Fitting a minibinder to oxidized purine nucleoside triphosphate hydrolase

The surface that this binder covers on oxidized purine nucleoside triphosphate hydrolase runs from a loop, across a helix with exposed nonpolar and aromatic side chains, to a stretch of beta strand. The binder, 73 residues long, lays its first and third helices against it. Every structure and every shift in binding described here is computed, and none has been checked by measurement.

Target sequence: MGTSRLYTLVLVLQPQRVLLGMKKRGFGIGRWNGFGGKVLEGETIEDGAKRELWEESGLVVDTLHKVGRVMFEFQGEPELMDVHIFCTDKVQGTPVESDEMRPQWFPLDQIPFSDMWPDDCYWFPLLLQKKKFQGYFKFQGQHTILDYTLQEVDTV

Starting binder: MPQWLRLFFNAMIEPVEVLVADLGDFPEFRKAKGQLEEIRDHAAPSTSDSELVRQAHKVMQQALELHKRRQAQ

The predicted pose of the binder on its target:
């Protein structure tokens, strides 16, 4: 399969709402997303997820729960994105806009899938149903899903 | 059908429209769009939410598989 790089994604998901951030610059600008980024050398994946949540939203979290793992291939790019997806319903603080993200709560029946990465609508139903999952998505550019797999798993 | 599930089906139709725009107007994509619309609009009330989600994925995966076979001739 070639090389891959570790990324994190955190969904702050409460009974009636989910927190997303509008990406203000860089990869994925203009899309609502969870909070995350690259895992740095010397930190665990979970610690990277906590750090990115704090950096992008100001929120502090004690415990994150692994809910998914999705591999992304972008056609023509040699490096795969190995995205580890976490969920939490308990955070400290109030979301604060950063240079990277403008946070906003969305009711679960108003999730802005048309303004999110196209794969999100494929796996969000599993997240909302409290199921764990593993997947793979192959993109052409940033809009077209050429192929994918997605399955429920007992352990991420 | 609960509103979040209607939102999901509407959201799944959009990637099919992107496939048409980027790859071309192929029969497998037209069929997938129609199948997703049919499930969204006419699913039996007794069908579980999880089963409807699984049906949507089967539709999408069949379309992508047929298109891959077309590309391979």
């Amino acid at each position: 399969m070639g090389t891959s790089r570790l990324y994190t994604l955190v969904l702050v998901l409460q009974p009636q709402r989910v927190l997303l951030g509008m990406k203000k610059r860089g990869f994925g600008i203009g899309r609502w997303n969870g909070f995350g980024g690259k895992v740095l050398e010397g930190e665990t994946i979970e610690d990277g997820a906590k750090r990115e949540l704090w950096e992008e939203s100001g929120l502090v979290v004690d415990t994150l729960h692994k809910v998914g793992r999705v591999m992304f291939e972008f056609q023509g790019e040699p490096e795969l994105m190995d995205v580890h997806i976490f969920c939490t319903d308990k955070v400290q603080g109030t979301p604060v806009e950063s240079d990277e993200m403008r946070p906003q709560w969305f009711p679960l029946d108003q999730i802005p899938f048309s303004d999110m990465w196209p794969d999100d609508c494929y796996w969000f139903p599993l997240l909302l149903q409290k199921k764990k999952f593993q997947g793979y998505f192959k993109f052409q550019g940033q809009h077209t899903i050429l192929d994918y797999t997605l399955q429920e798993v007992d352990t991420v | 059908m609960p509103q979040w599930l209607r939102l999901f089906f509407n959201a799944m139709i959009e990637p099919v429209e992107v496939l048409v725009a980027d790859l071309g107007d192929f029969p497998e994509f037209r069929k997938a769009k129609g199948q997703l619309e049919e499930i969204r609009d006419h699913a039996a009330p007794s069908t579980s939410d999880s089963e409807l989600v699984r049906q949507a994925h089967k539709v999408m995966q069949q379309a992508l598989e047929l298109h891959k076979r077309r590309q391979a001739q």

Each variant is made from the best design so far, the incumbent, and compared with it. Substitutions carry forward only when the variant is predicted to be better.

Is V18L, which enlarges a first-helix valine touching the target's His143 and Thr144, predicted to strengthen or weaken binding? It is predicted to weaken it. Leu18 keeps only the His143 contact, and the binder's Glu14 loses its hydrogen bond to target Ser114. The longer side chain may nudge the helix out of place.

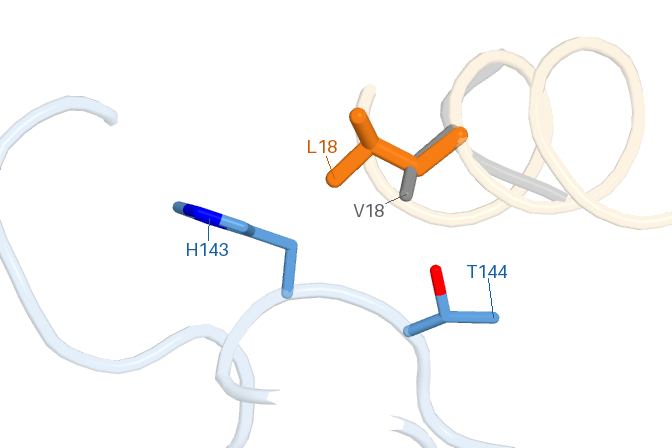
V18L beside target His143 and Thr144, with the old side chain gray, the new one orange and target residues blue. Only one of the repeated predictions is pictured each time, with dashes for its possible hydrogen bonds; the discussion ignores those that don't recur across predictions.

Does A11L, at an alanine lying against the target's Phe113 and Cys121, improve complementarity? No, predicted binding worsens sharply. Leu11 meets the same partners, but the binder's Gln3 and Leu7 lose contacts with the target loop, suggesting that there is little room here.

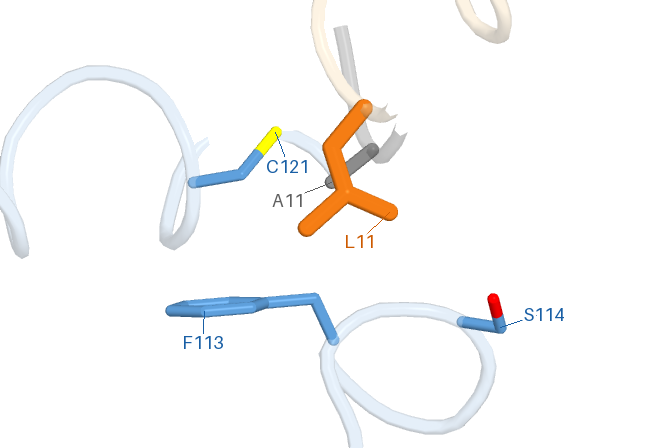
A11L with target Phe113, Ser114 and Cys121.

Gain, loss or no change from V18T+Q61N, where the valine touches target His143 and Thr144 and the third-helix glutamine touches target Tyr148? No change is predicted. Both new residues keep those contacts. Threonine is nearly the shape of valine, which probably makes it an easy exchange.

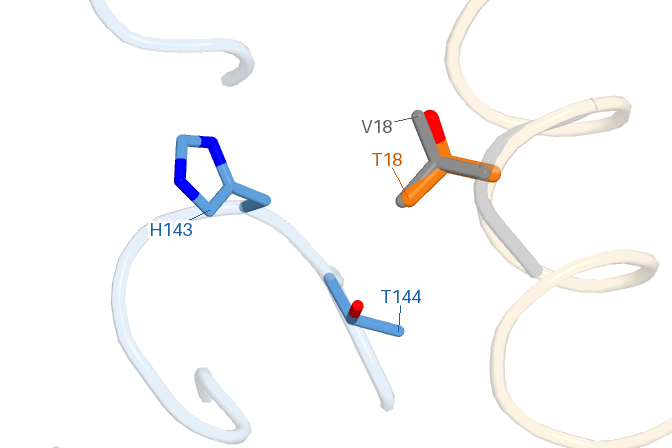
V18T with target His143 and Thr144.

The binder's Glu14 hydrogen-bonds to target Ser114, and its Lys68 forms a salt bridge with target Asp147. Is E14S+K68R predicted to improve on the incumbent? No, the two are roughly equal. Ser14 has no steady partner, while Arg68 preserves the salt bridge, so the Ser114 bond appears dispensable.

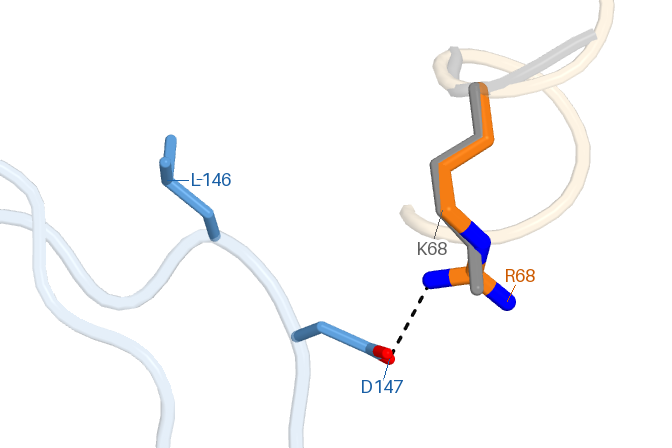
K68R with target Leu146 and Asp147.

The binder's Leu7 rests against Asp109, Gln110, Ile111 and Phe113 of the target loop, and Val18 against the strand's His143 and Thr144. Should L7H+V18E strengthen or weaken binding? The prediction is weaker binding. His7 keeps the loop contacts and adds a hydrogen bond to the Ile111 backbone, but Glu18 only grazes its neighbours and the binder's Glu14 loses its bond to Ser114. A charge at position 18 may be costly, though the two effects cannot be separated.

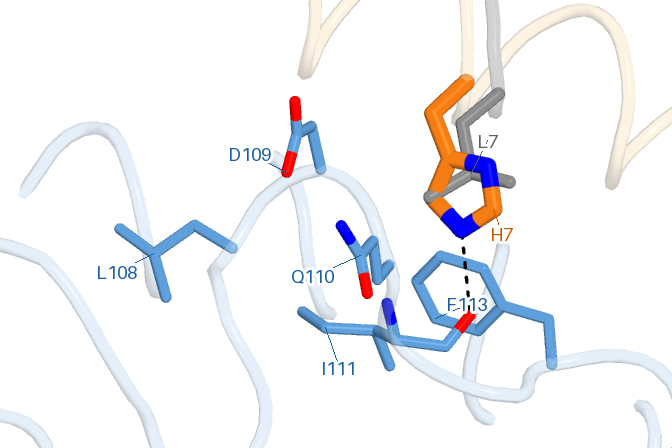
L7H with target Leu108, Asp109, Gln110, Ile111 and Phe113.

Does V18A+Q55M improve the fit, trimming the valine beside target His143 and Thr144 and replacing a third-helix glutamine that has no steady target contact? Yes, predicted binding improves, and this variant becomes the incumbent. Ala18 only brushes the strand, and Met55 finds no steady partner. However, the binder's Asp22 now rests against Thr144 and its Gln61 hydrogen-bonds to the backbone of target Tyr148, while its Lys68 fits less closely against Asp147. A smaller residue may let the binder settle nearer the strand, but neither substitution is tested alone.

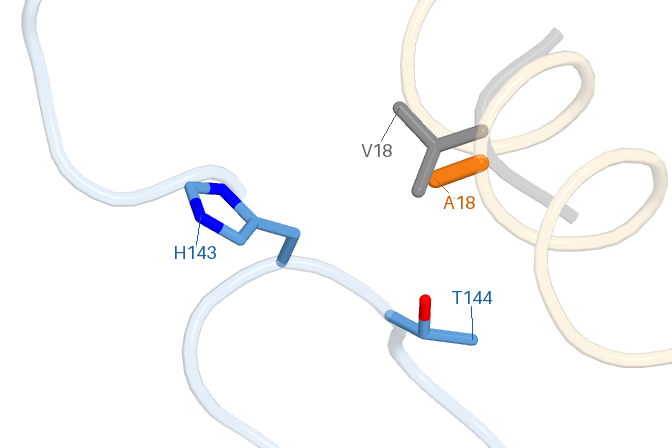
V18A with target His143 and Thr144.

Gain, loss or no change from M12F+S50D, where the methionine lies against Cys121 and Tyr122 of the target helix and the serine just reaches its Gln129? A large predicted loss. Asp50 gains a salt bridge with target Lys131, but Phe12 lacks the Cys121 contact and the binder's Gln61 loses its backbone bond. A rigid ring may fit less well than flexible methionine, although Asp50 could share the blame.

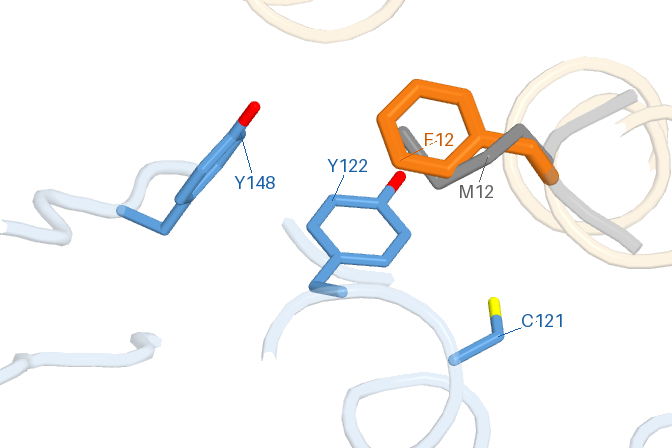
M12F with target Cys121, Tyr122 and Tyr148.

Would L64M, at a third-helix leucine touching target Leu146 and Tyr148, be an improvement on the incumbent? No, it is predicted to be a large step backward. Met64 trades Leu146 for Asp147, and the binder's Glu14, Leu19 and Gln61 all lose interactions. Leucine's branched shape probably seats this helix on the strand better than a longer, unbranched chain.

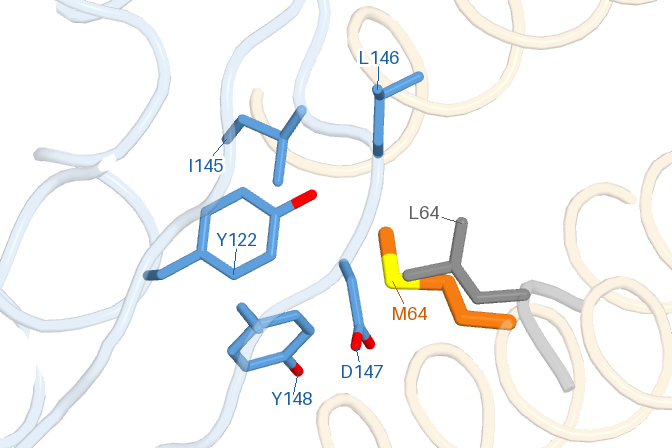
L64M with target Tyr122 and Ile145 through Tyr148.

Is L23F, at a first-helix leucine touching target Leu146, predicted to strengthen or weaken binding? It is predicted to weaken it greatly. Phe23 meets Thr144 instead, while the binder's Glu14 and Pro15 part from target Ser114 and Tyr122. The ring seems to displace the helix well beyond its own position.

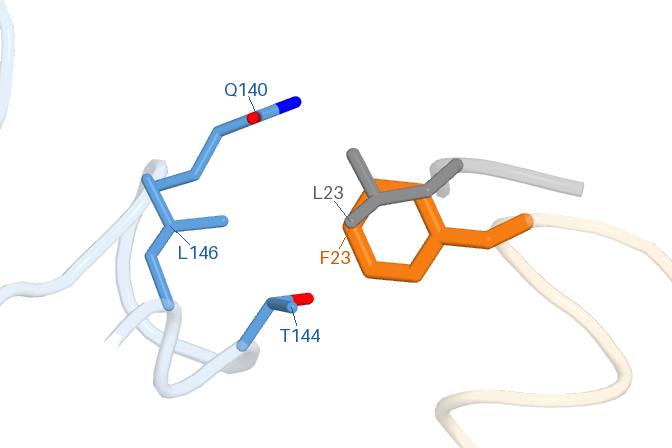
L23F with target Gln140, Thr144 and Leu146.

Does L7F improve complementarity with the target loop, where the incumbent's leucine touches Asp109, Gln110 and Phe113? No, predicted binding worsens. Phe7 retains only Gln110, so a flat ring apparently follows the loop's contour less well than leucine.

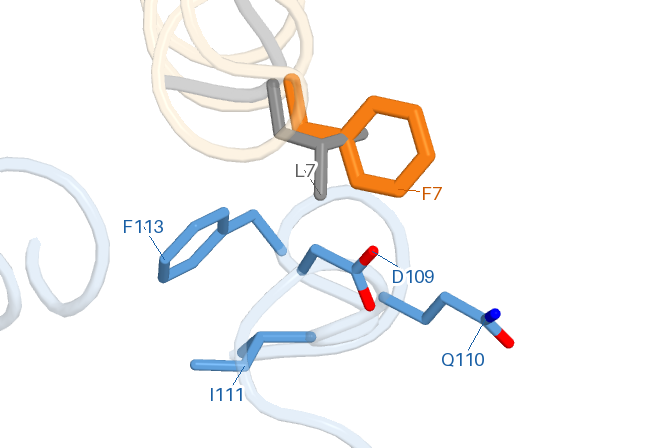
L7F with target Asp109, Gln110, Ile111 and Phe113.

Gain, loss or no change from A18D, at the alanine that brushes target His143 and Thr144? A large loss is predicted. Asp18 touches them just as lightly, so the contacts do not explain the result. One possibility is that the carboxylate is partly shielded from water without gaining a partner, which would also fit the Glu18 variant.

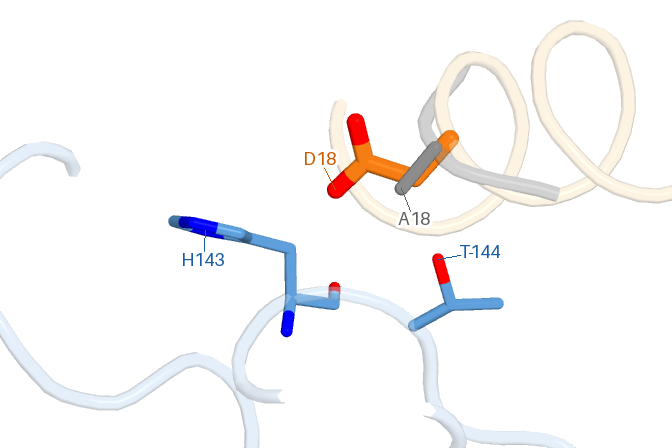
A18D with target His143 and Thr144.

The binder's Met12 contacts target Cys121 and Tyr122, and its Leu19 contacts target Thr144. Is M12R+L19Y expected to improve on the incumbent? No, it is a large step backward. The binder cannot be placed reliably on the target, so its new contacts are unknown. Charge at a nonpolar site, crowding by the tyrosine, or both could be responsible.

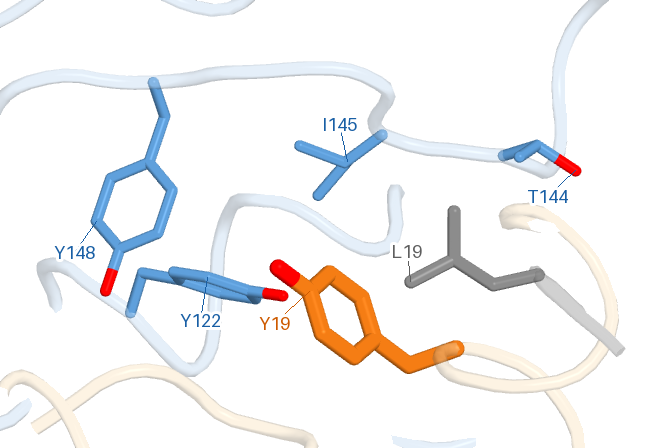
L19Y, with the variant laid onto the earlier design's pose, beside target Tyr122, Thr144, Ile145 and Tyr148.

The binder's Glu14 hydrogen-bonds to target Ser114, while its Gln61 lies against target Tyr148 and bonds to its backbone. Should E14K+Q61K strengthen or weaken binding? Neither; predicted binding stays about the same. Lys14 touches Ser114 without the hydrogen bond, and Lys61 keeps the Tyr148 interactions while adding a salt bridge to target Asp147. Surface charge pairs compete with water, which may limit their value here.

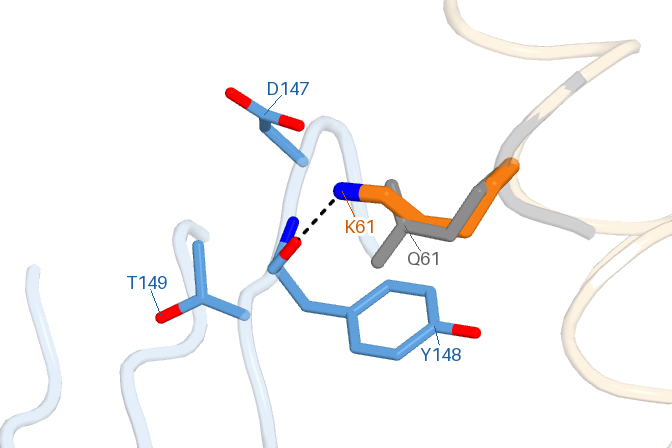
Q61K with target Asp147, Tyr148 and Thr149.

Does L19F, at the leucine resting on target Thr144, make the surfaces more complementary? No, predicted binding is much worse. Phe19 still touches Thr144, but the binder's Glu14 and Pro15 lose target Ser114 and Tyr122. The same losses accompany L23F, suggesting that aromatic bulk along this stretch levers the first helix away.

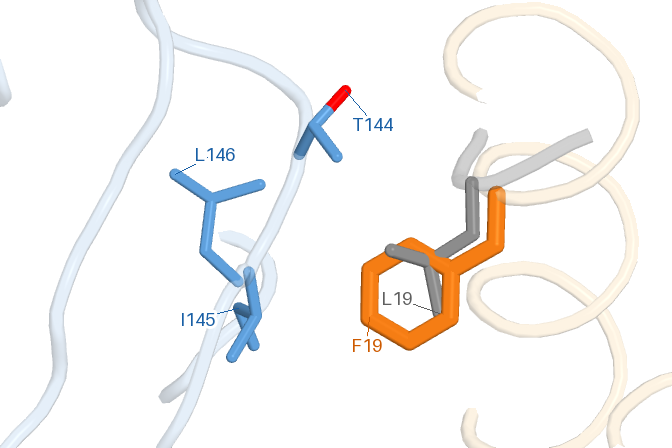
L19F with target Thr144, Ile145 and Leu146.

Gain, loss or no change from W4F, at a tryptophan early in the first helix that touches target Pro125? No change is predicted. Phe4 keeps Pro125 and also reaches target Phe113 and Leu128. The added contacts may simply make up for the smaller ring's reduced surface.

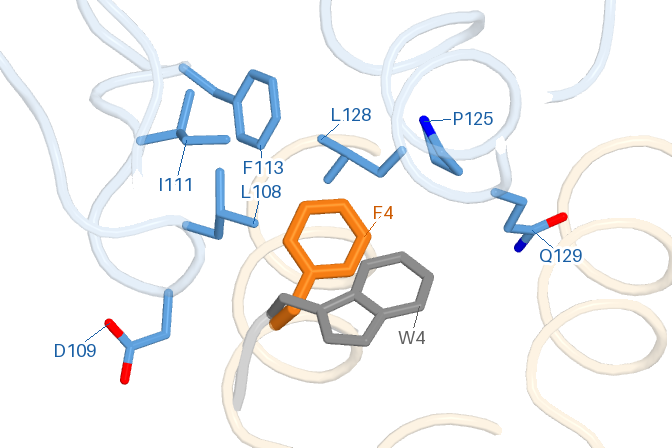
W4F among target residues including Phe113, Pro125 and Leu128.

Is V53L, at a third-helix valine that also touches target Pro125, predicted to be an improvement? No, it is a step backward. Leu53 keeps that contact, but the binder's His57 loses its hydrogen bond to the backbone of target Tyr122. The extra length probably holds the neighbouring helical turn off the target.

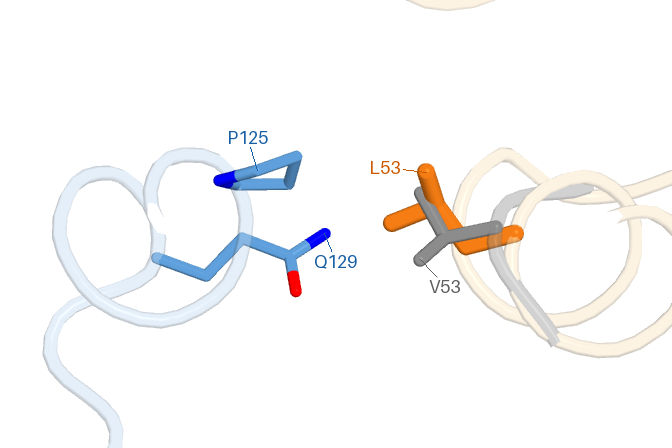
V53L with target Pro125 and Gln129.

Is P15N, at a proline within the first helix that lies against target Tyr122, predicted to strengthen or weaken binding? It is predicted to strengthen it, and P15N joins V18A+Q55M in the incumbent. Asn15 hydrogen-bonds to Tyr122 and to the backbone of target Pro118. The binder's Trp4, Phe8 and Ser50 also gain interactions with target Asp109, Phe113 and Gln129 respectively, though Glu14 sits less snugly against Ser114. The amide likely satisfies polar groups that proline cannot, and removing proline may also relax the helix.

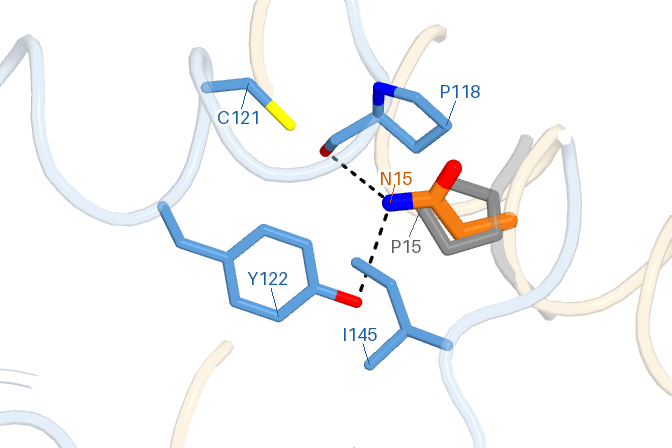
P15N with target Pro118, Cys121, Tyr122 and Ile145.

Does E14K+L64V improve complementarity, changing the glutamate bonded to target Ser114 and the leucine against target Leu146 and Tyr148? No, predicted binding is essentially unchanged. Lys14 bonds to the Ser114 backbone, and Val64 touches Leu146 and Asp147. Unlike methionine, valine is branched and keeps Leu146, which may be why it is tolerated in this pairing.

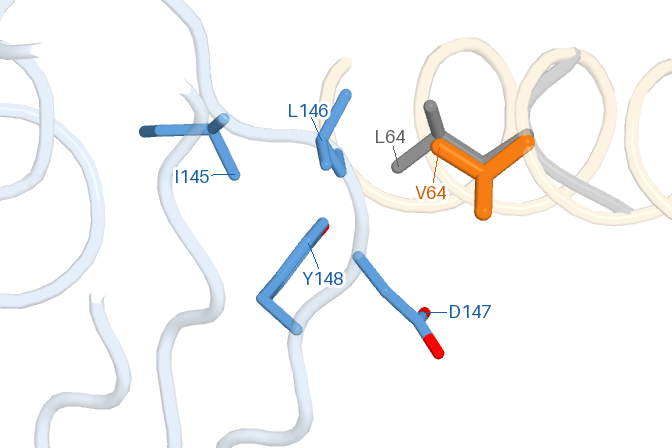
L64V with target Ile145, Leu146, Asp147 and Tyr148.

Gain, loss or no change from K68Y, which replaces the lysine paired with target Asp147? No change is predicted. Tyr68 gives up the salt bridge, touches target Leu146 and hydrogen-bonds to its backbone, while the binder's Leu64 loses contact with Leu146. The gains and losses plausibly cancel.

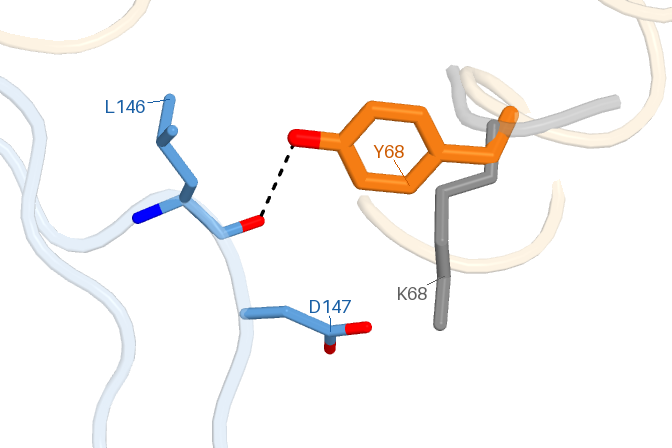
K68Y with target Leu146 and Asp147.

The best design overall carries P15N+V18A+Q55M. It is predicted to bind better than the starting design, and its interface is modelled with confidence.

Final binder: MPQWLRLFFNAMIENVEALVADLGDFPEFRKAKGQLEEIRDHAAPSTSDSELVRMAHKVMQQALELHKRRQAQ

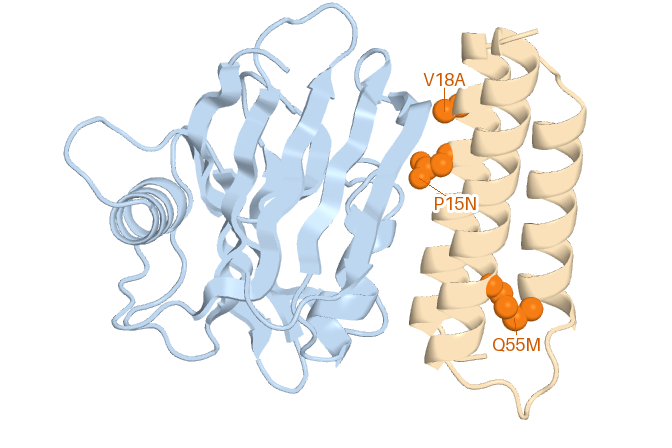
The final complex, with the target pale blue, the binder pale orange and the side chains changed by P15N+V18A+Q55M as orange spheres.

Against the target's loop and helix, the predictions favor a closely fitted nonpolar face on the binder: an aromatic residue at 4, leucine at 7, alanine at 11, valine at 53 and probably methionine at 12. At 15 they favor asparagine, which can hydrogen-bond to target Pro118 and Tyr122. The binder's Phe8 and His57 are central contacts too, although no variant tests them.

Along the target's strand, the predictions favor a small, uncharged residue at binder position 18, leucines at 19 and 23, and a branched aliphatic side chain at 64. Positions 14, 61 and 68 are more forgiving, and an added salt bridge brings no clear predicted gain. The changes to avoid are extra bulk at 11, 18 or 53, negative charge at 18, methionine at 64, and aromatic rings at 7, 19 or 23. On this surface, a larger side chain often keeps its own contact while costing the binder others nearby.